The binder covers a patch of the DUF1566 domain-containing protein from Xanthomonas theicola where a helix, strands and loops meet, a surface rich in aromatic rings and prolines. The binder itself is a helical miniprotein of 80 residues.

Target sequence: MNPQKILLNVERLTINITQPPRGAELSAVLSSVAEGVQVPSEYRDLGGGDRIPQAQALREVAELGTGWRLETPHELFGLVDYGHKNKHGAYTRDESLKEGPYWTSQETPWFEGGRVVVGFYGGYVYDHDADGRAFARAVRVVGQ

Starting binder sequence: SEAEEKIAELEDLVSDMKEIVESGGDDFFDNLELVQKFRRKMKELRELFLELRDEVLTPEQRAKVGNLFFEMLDFLIANQ

Predicted structure:
Amino acid sequence: MNPQKILLNVERLTINITQPPRGAELSAVLSSVAEGVQVPSEYRDLGGGDRIPQAQALREVAELGTGWRLETPHELFGLVDYGHKNKHGAYTRDESLKEGPYWTSQETPWFEGGRVVVGFYGGYVYDHDADGRAFARAVRVVGQ
Amino acid sequence: SEAEEKIAELEDLVSDMKEIVESGGDDFFDNLELVQKFRRKMKELRELFLELRDEVLTPEQRAKVGNLFFEMLDFLIANQ
Repeated sequence: MNPQKILLNVERLTINITQPPRGAELSAVLSSVAEGVQVPSEYRDLGGGDRIPQAQALREVAELGTGWRLETPHELFGLVDYGHKNKHGAYTRDESLKEGPYWTSQETPWFEGGRVVVGFYGGYVYDHDADGRAFARAVRVVGQ
Repeated sequence: SEAEEKIAELEDLVSDMKEIVESGGDDFFDNLELVQKFRRKMKELRELFLELRDEVLTPEQRAKVGNLFFEMLDFLIANQ
């Protein structure tokens, strides 16, 4: 493996998560997920509700404008409920989430072009490559 | 127990990868041998996560695998 390629991959992988949310914000997110209470937020399904490539999901989020983003892996994984299937067959209490993988905001640090997904058909977290397809939804936290 | 053995391998692999990075300290990225060793371990890590994704796991096992995924993810991001 080329050392310069390793260094570039590592540097790129820190861009969006080098600073975790501040303690109060992180604590509120973790508490609401653990208790099943969601942080007040707005959501938009992307790709018309179909599975879409990563590039399309990122483009559509950018088109929504300020404050909109993909959910983090922690946010989506925190919605997994192994004891509850929603109306779509997804392991979650969130009735809007579908039975399949969802794109997250986090690029895969060990694979160039990959991105972390959360799969609600079984409550798994893994990565998709750049050519993979997944559902996507954007979020905007109310009052932020 | 085949799933439990793979989860134990995953724990060891995460620990091994952390040790490789830490052993190089500030010089990790200049040490071709350590970088190459880390790259090989990264391939093993990804393959093992994919194998466990396809296993029939209990909810407890799935949670543990997910927590290990996040542990490695957070470590790699923090060690730029």

No experiment backs the structures or binding outcomes described here; all are computed predictions. Every mutation is in the binder, and each mutant is compared with the parent sequence, meaning the best design up to that point.

Phe70, in the binder's third helix, rests against target Pro73, His74, Phe77 and Val125. Is F70L predicted to strengthen binding?

Result: Yes, by a large margin, and F70L is carried forward. Leu70 keeps all those partners except Val125. The binder shifts, gaining hydrogen bonds from its Ala63 backbone to target Tyr82 and from its Asp74 to target His74. The smaller side chain probably lets the helix settle more comfortably while staying hydrophobic.

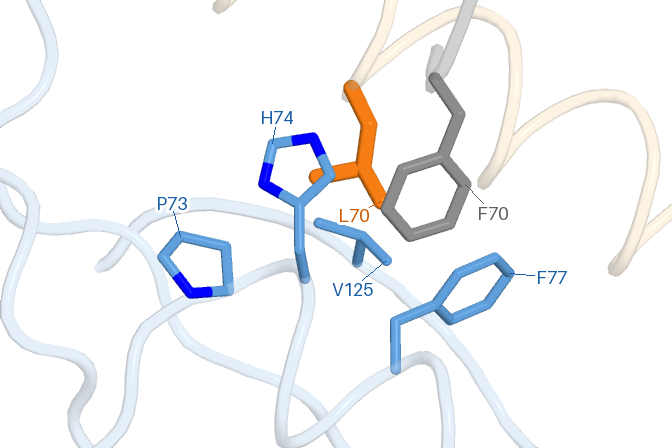
F70L beside target Pro73, His74, Phe77 and Val125, with the old side chain gray, the new one orange and target residues blue. Only one of the repeated predictions is pictured each time, with dashes for its possible hydrogen bonds; the text counts only contacts that most of the models share.

Binder Leu70 now lies against target Pro73, His74 and Phe77. True or false: the L70G mutant and the parent sequence are predicted to bind about equally?

Result: False; predicted binding is far worse, and no reliable bound arrangement emerges. Glycine presumably leaves this hydrophobic site empty and loosens the helix.

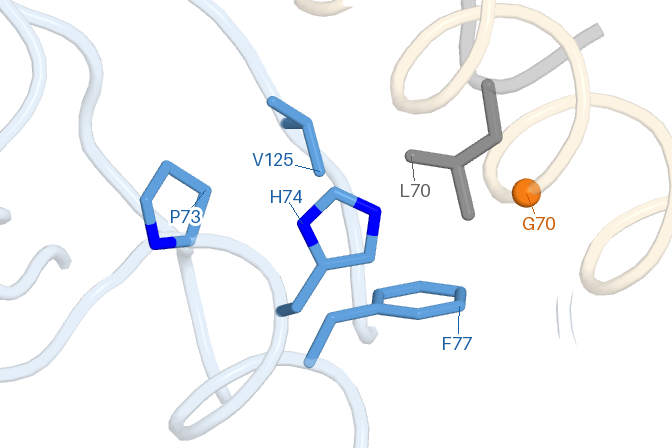
L70G with target Pro73, His74, Phe77 and Val125.

Phe69, also in the binder's third helix, sits among target Trp110, Val116, Val125 and Tyr126. Is F69Y likely to harm predicted binding?

Result: No, it is predicted to help, and it joins the parent sequence. Tyr69 keeps all four partners and adds hydrogen bonds to target Trp110 and Asp127. The binder shifts, bringing its Leu45 and Phe49 against Trp110, though its Ala63 hydrogen bond is lost. The hydroxyl seems to suit the polar rim of a hydrophobic site.

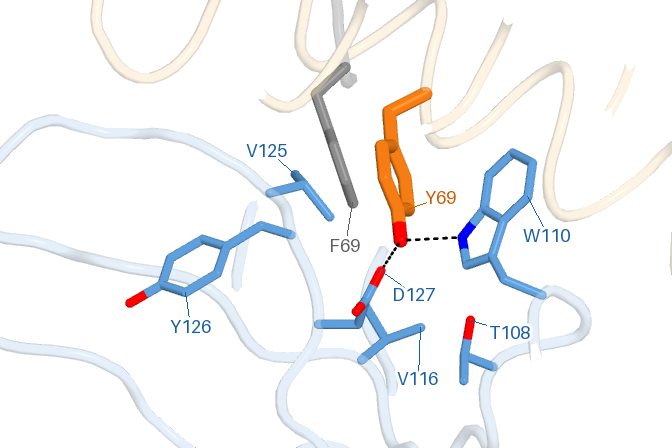
F69Y among target Trp110, Val116, Val125, Tyr126 and Asp127.

Leu50, in the binder's second helix, has no lasting contact with the target. You need predicted binding at least as good as that of the parent sequence. Does L50E clear that bar?

Result: Yes, it roughly matches it, but is not kept. Glu50 also stays clear of the target. Target Trp110 loses its contacts with binder Leu45 and Phe49 and its hydrogen bond to Tyr69, while gaining binder Leu73, with little net effect.

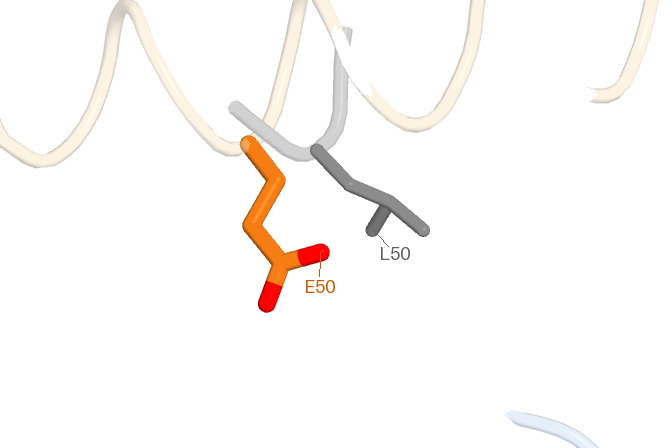
L50E, with no target residue near enough to draw.

Arg62, in the binder's third helix, leans on target Tyr82 and hydrogen-bonds to the backbone of target Gly122. Does R62V strengthen predicted binding?

Result: No, predicted binding gets weaker. In a shifted pose, Val62 touches target Tyr82, Gly123 and Tyr124, but its side chain cannot form a hydrogen bond. Binder Arg53 also leaves Tyr124. The new packing apparently does not repay these losses.

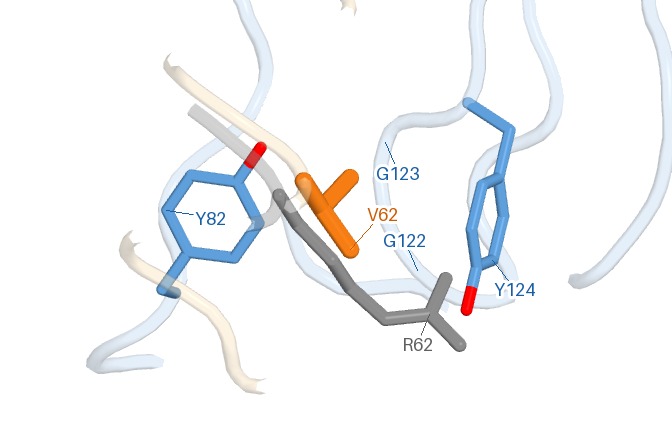
R62V near target Tyr82, Gly122, Gly123 and Tyr124.

Arg46, in the binder's second helix, lies against target Trp110 and Phe111 and forms a salt bridge with Asp127. True or false: the R46F mutant is predicted to bind about as well as the parent sequence?

Result: True, and Arg46 stays. The binder shifts, and Phe46 touches only Trp110. The salt bridge therefore looks dispensable, perhaps because water competes for such charges or because the ring makes up the difference.

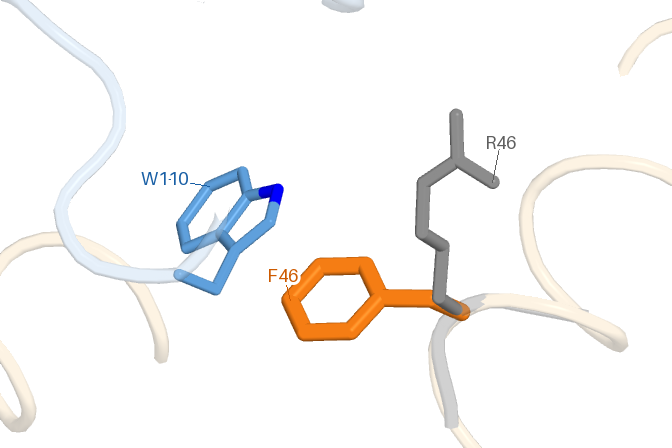
R46F beside target Trp110, with the old binder superimposed on the new pose.

Asn67, in the binder's third helix, hydrogen-bonds to the backbone of target Gly23. Is N67Q expected to harm binding?

Result: Yes, it is predicted to be harmful. Gln67 loses that bond and only grazes target Phe77. Binder Tyr69 also loses its hydrogen bond to target Trp110, and binder Leu70 leaves target Pro73. The extra methylene may misplace the amide and disturb its neighbors.

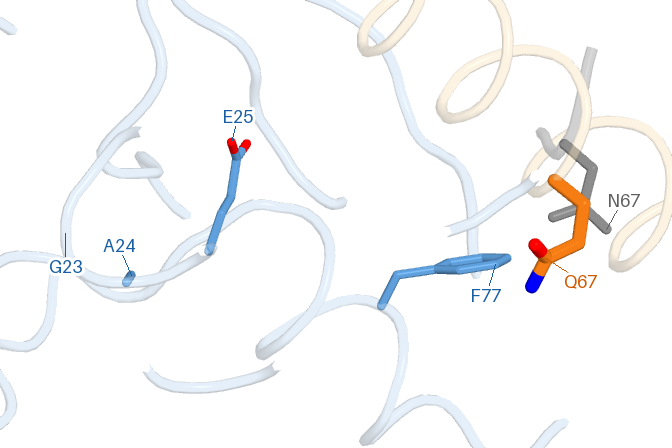
N67Q near target Gly23, Ala24, Glu25 and Phe77.

Gln80, at the binder's C-terminus, just brushes target Pro109. Does Q80W at least equal the parent sequence in predicted binding?

Result: No, it falls short. Trp80 finds no consistent partner, the pose shifts, and binder Phe49 leaves target Trp110. A large ring seems to offer little without a surface to settle on.

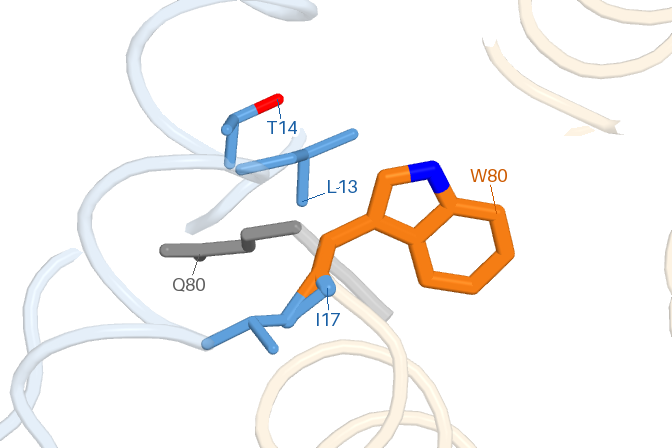
Q80W with target Leu13, Thr14 and Ile17, the old binder superimposed on the new pose.

Arg53, in the binder's second helix, lies across target Tyr124 and Tyr126. Is R53A predicted to strengthen binding?

Result: No, predicted binding gets far weaker. Ala53 makes only glancing contact with target Tyr121 and Tyr124, and binder Leu45, Arg46 and Phe49 all leave target Trp110. Arginine's long chain and flat, charged tip suit aromatic rings and probably help anchor this helix.

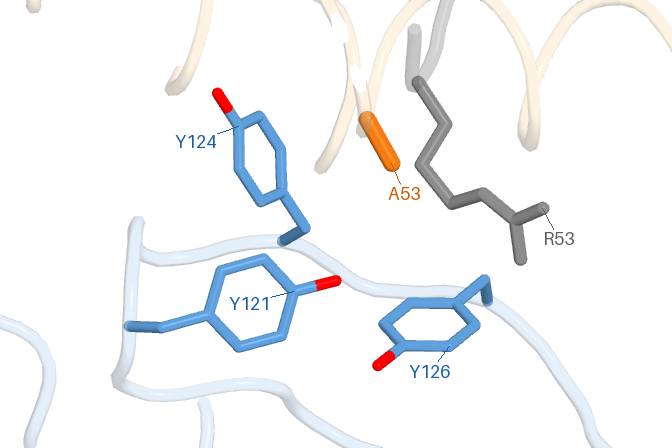
R53A facing target Tyr121, Tyr124 and Tyr126.

Leu73, in the binder's third helix, nestles among target Pro73, Gln106, Pro109 and Val116. True or false: the L73R mutant and the parent sequence have about equal predicted binding?

Result: False; the mutant is predicted to bind far worse, with no trustworthy placement on the target. Burying a long, charged side chain in this mostly nonpolar site is the likely problem.

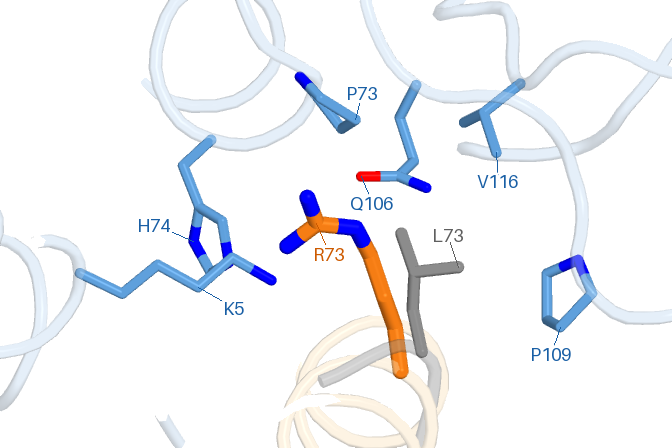
L73R, superimposed on the earlier design's pose, with target Pro73, His74, Gln106, Pro109 and Val116.

Val56, in the loop between the binder's second and third helices, makes no regular contact with the target. Is V56A likely to harm predicted binding?

Result: No, it is predicted to be beneficial and enters the parent sequence. Ala56 is equally detached from the target, and the contacts do not explain the gain.

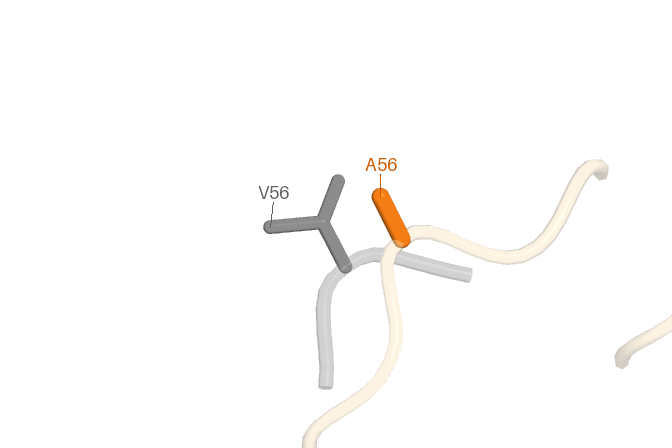
V56A, with no target residue within drawing range.

Binder Leu50 still has no stable target partner. With Ala56 now in place, does L50E at least match the parent sequence in predicted binding?

Result: No, here it falls short. Glu50 again sits clear of the target. Binder Leu45 and Arg46 leave target Trp110, although binder Leu73 reaches it and binder Tyr69 gains a hydrogen bond to the target's Tyr126 backbone. The effect appears indirect and dependent on the surrounding sequence.

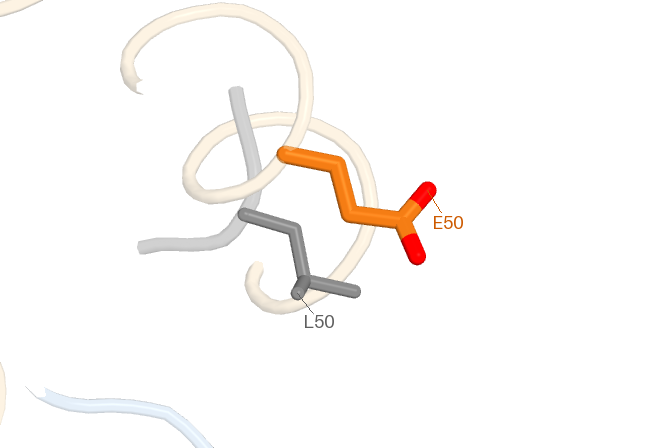
L50E in the Ala56 binder, with no target residue close enough to show.

Binder Arg62 now touches target Tyr82 and Tyr124 and still hydrogen-bonds to the Gly122 backbone. Does R62T strengthen predicted binding?

Result: No, it greatly weakens predicted binding. Thr62 touches both tyrosines, but the hydrogen bond disappears and the pose shifts. Threonine, like valine, is short and beta-branched, so it probably lacks the reach needed here and fits the helix less well.

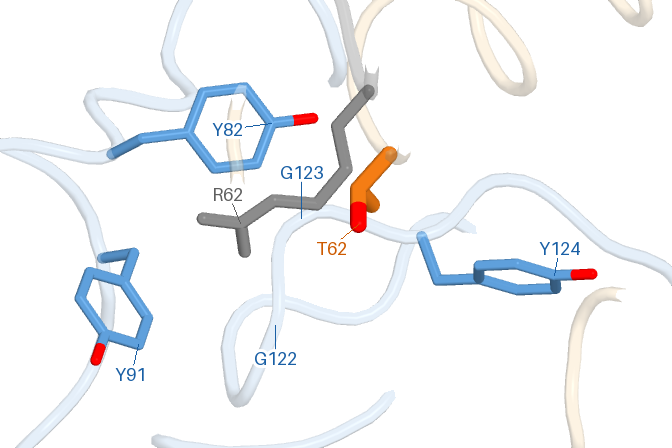
R62T near target Tyr82, Tyr91, Gly122, Gly123 and Tyr124.

Gly25, in the loop after the binder's first helix, has no persistent target contact. True or false: the G25L mutant is expected to bind about as well as the parent sequence?

Result: True, and it is not adopted. Leu25 does not engage the target either, which fits the neutral prediction.

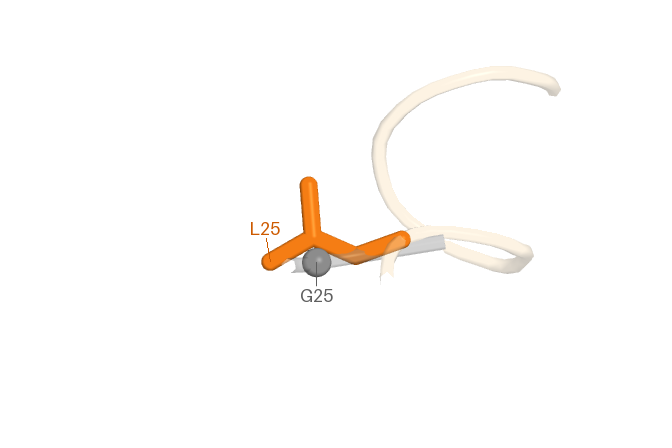
G25L, with no target residue nearby to draw.

Binder Asp26, in that same loop, and Leu50 lie off the interface, while Gly66, in the third helix, grazes target Phe77 and Val125. Is D26G/L50E/G66A likely to harm predicted binding?

Result: No, the combination is predicted to help, and all three mutations are kept. Gly26 and Glu50 remain off the interface, while Ala66 rests against target Phe77. The binder shifts, bringing its Phe38 onto target Trp110 and its Leu57 and Val65 onto target Tyr124, as its Leu45 and Arg46 leave Trp110. Alanine may fill a small gap and steady the helix, but no single mutation can be credited, and L50E alone was neutral or harmful in earlier predictions.

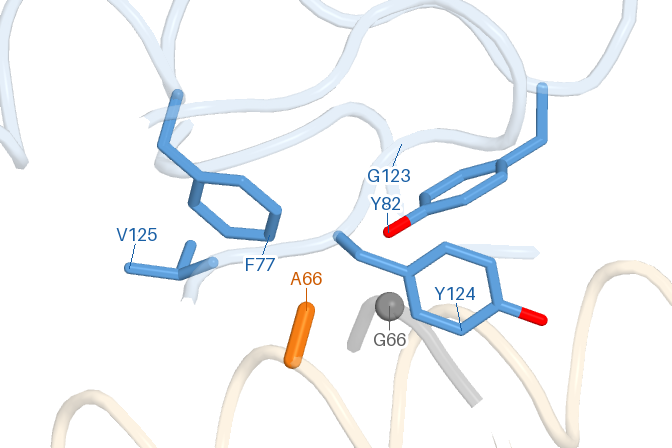
G66A with target Phe77, Tyr82, Gly123, Tyr124 and Val125.

Ser15, in the binder's first helix, has no regular target partner. You need predicted binding no worse than that of the parent sequence. Does S15T deliver it?

Result: Yes, it is about level, and Ser15 stays. Thr15 also forms no lasting contact, as might be expected of a conservative change away from the interface.

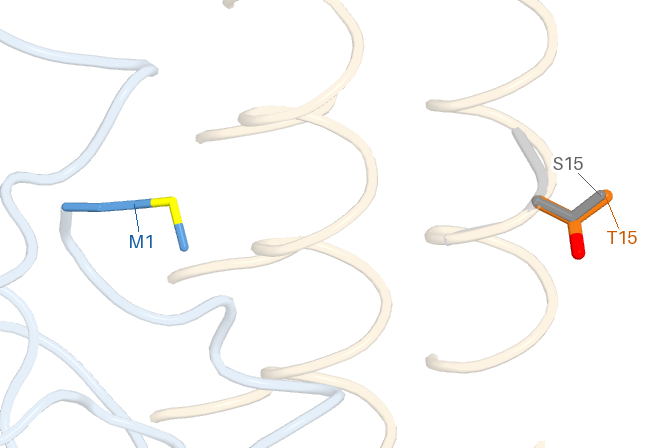
S15T with target Met1.

Binder Arg53 now hydrogen-bonds to target Tyr121 and lies on Tyr124 and Tyr126. Binder Arg62 retains its contacts with target Tyr82, Tyr124 and Gly122, and Ile77, in the binder's third helix, touches target Gln106. Is R53Q/R62H/I77L predicted to strengthen binding?

Result: No, predicted binding gets weaker. Gln53 keeps the hydrogen bond but loses Tyr126. His62 keeps arginine's partners and adds a backbone hydrogen bond to Tyr82, while Leu77 adds target Pro109. Elsewhere, binder Phe29 and Arg39 gain contacts, but binder Leu57 and Val65 leave Tyr124 and Ala63 leaves Tyr82. Thinner packing on the tyrosines may be responsible, though the three mutations cannot be judged separately.

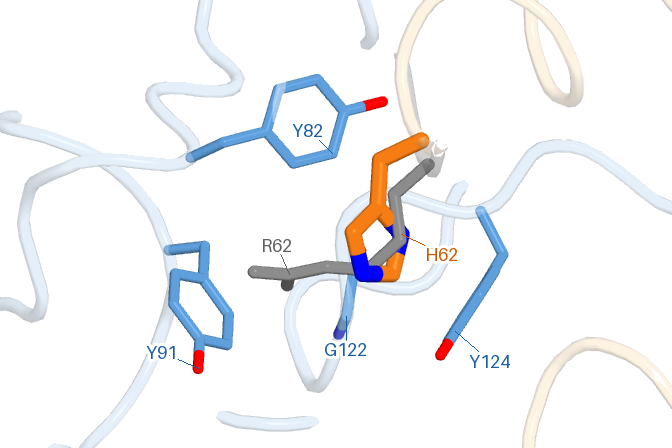
R62H near target Tyr82, Tyr91, Gly122 and Tyr124.

The best design overall carries D26G/L50E/V56A/G66A/F69Y/F70L. It is predicted to bind far better than the starting binder, through a confidently modelled interface.

Final binder sequence: SEAEEKIAELEDLVSDMKEIVESGGGDFFDNLELVQKFRRKMKELRELFEELRDEALTPEQRAKVANLYLEMLDFLIANQ

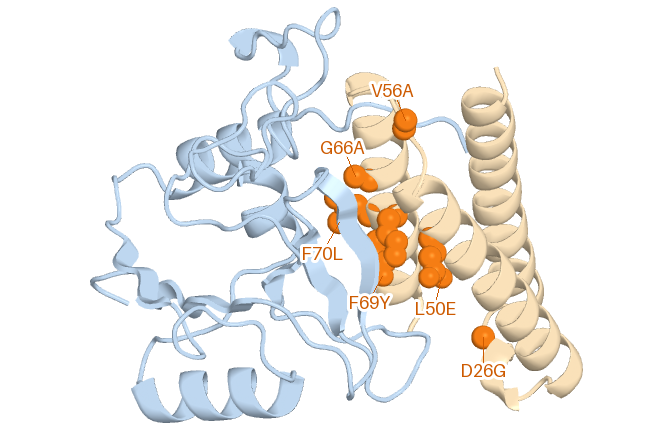
The whole final complex, with the target pale blue, the binder pale orange and side chains that differ from the start shown as orange spheres.

Against this target, the predictions favor an interface built on the binder's third helix. Position 70 suits leucine, a medium-sized hydrophobic residue, against target His74 and Phe77. Position 73 suits leucine among the target's prolines and Val116. Position 69 suits tyrosine, with its ring against target Trp110, Val116, Val125 and Tyr126 and its hydroxyl reaching Asp127.

Around that core, the predictions favor arginine at binder positions 53 and 62, long enough to lie across the target's tyrosines and hydrogen-bond to Tyr121 and the Gly122 backbone, respectively. Asparagine is preferred to glutamine at 67, and alanine to valine at 56. Alanine at 66 fits against target Phe77, though its support comes only from a combined mutant. Binder positions 15, 25 and 46 tolerate the changes tried.

The predictions argue against glycine at binder position 70, arginine's buried charge at 73, alanine at 53, short beta-branched residues at 62 and tryptophan at 80.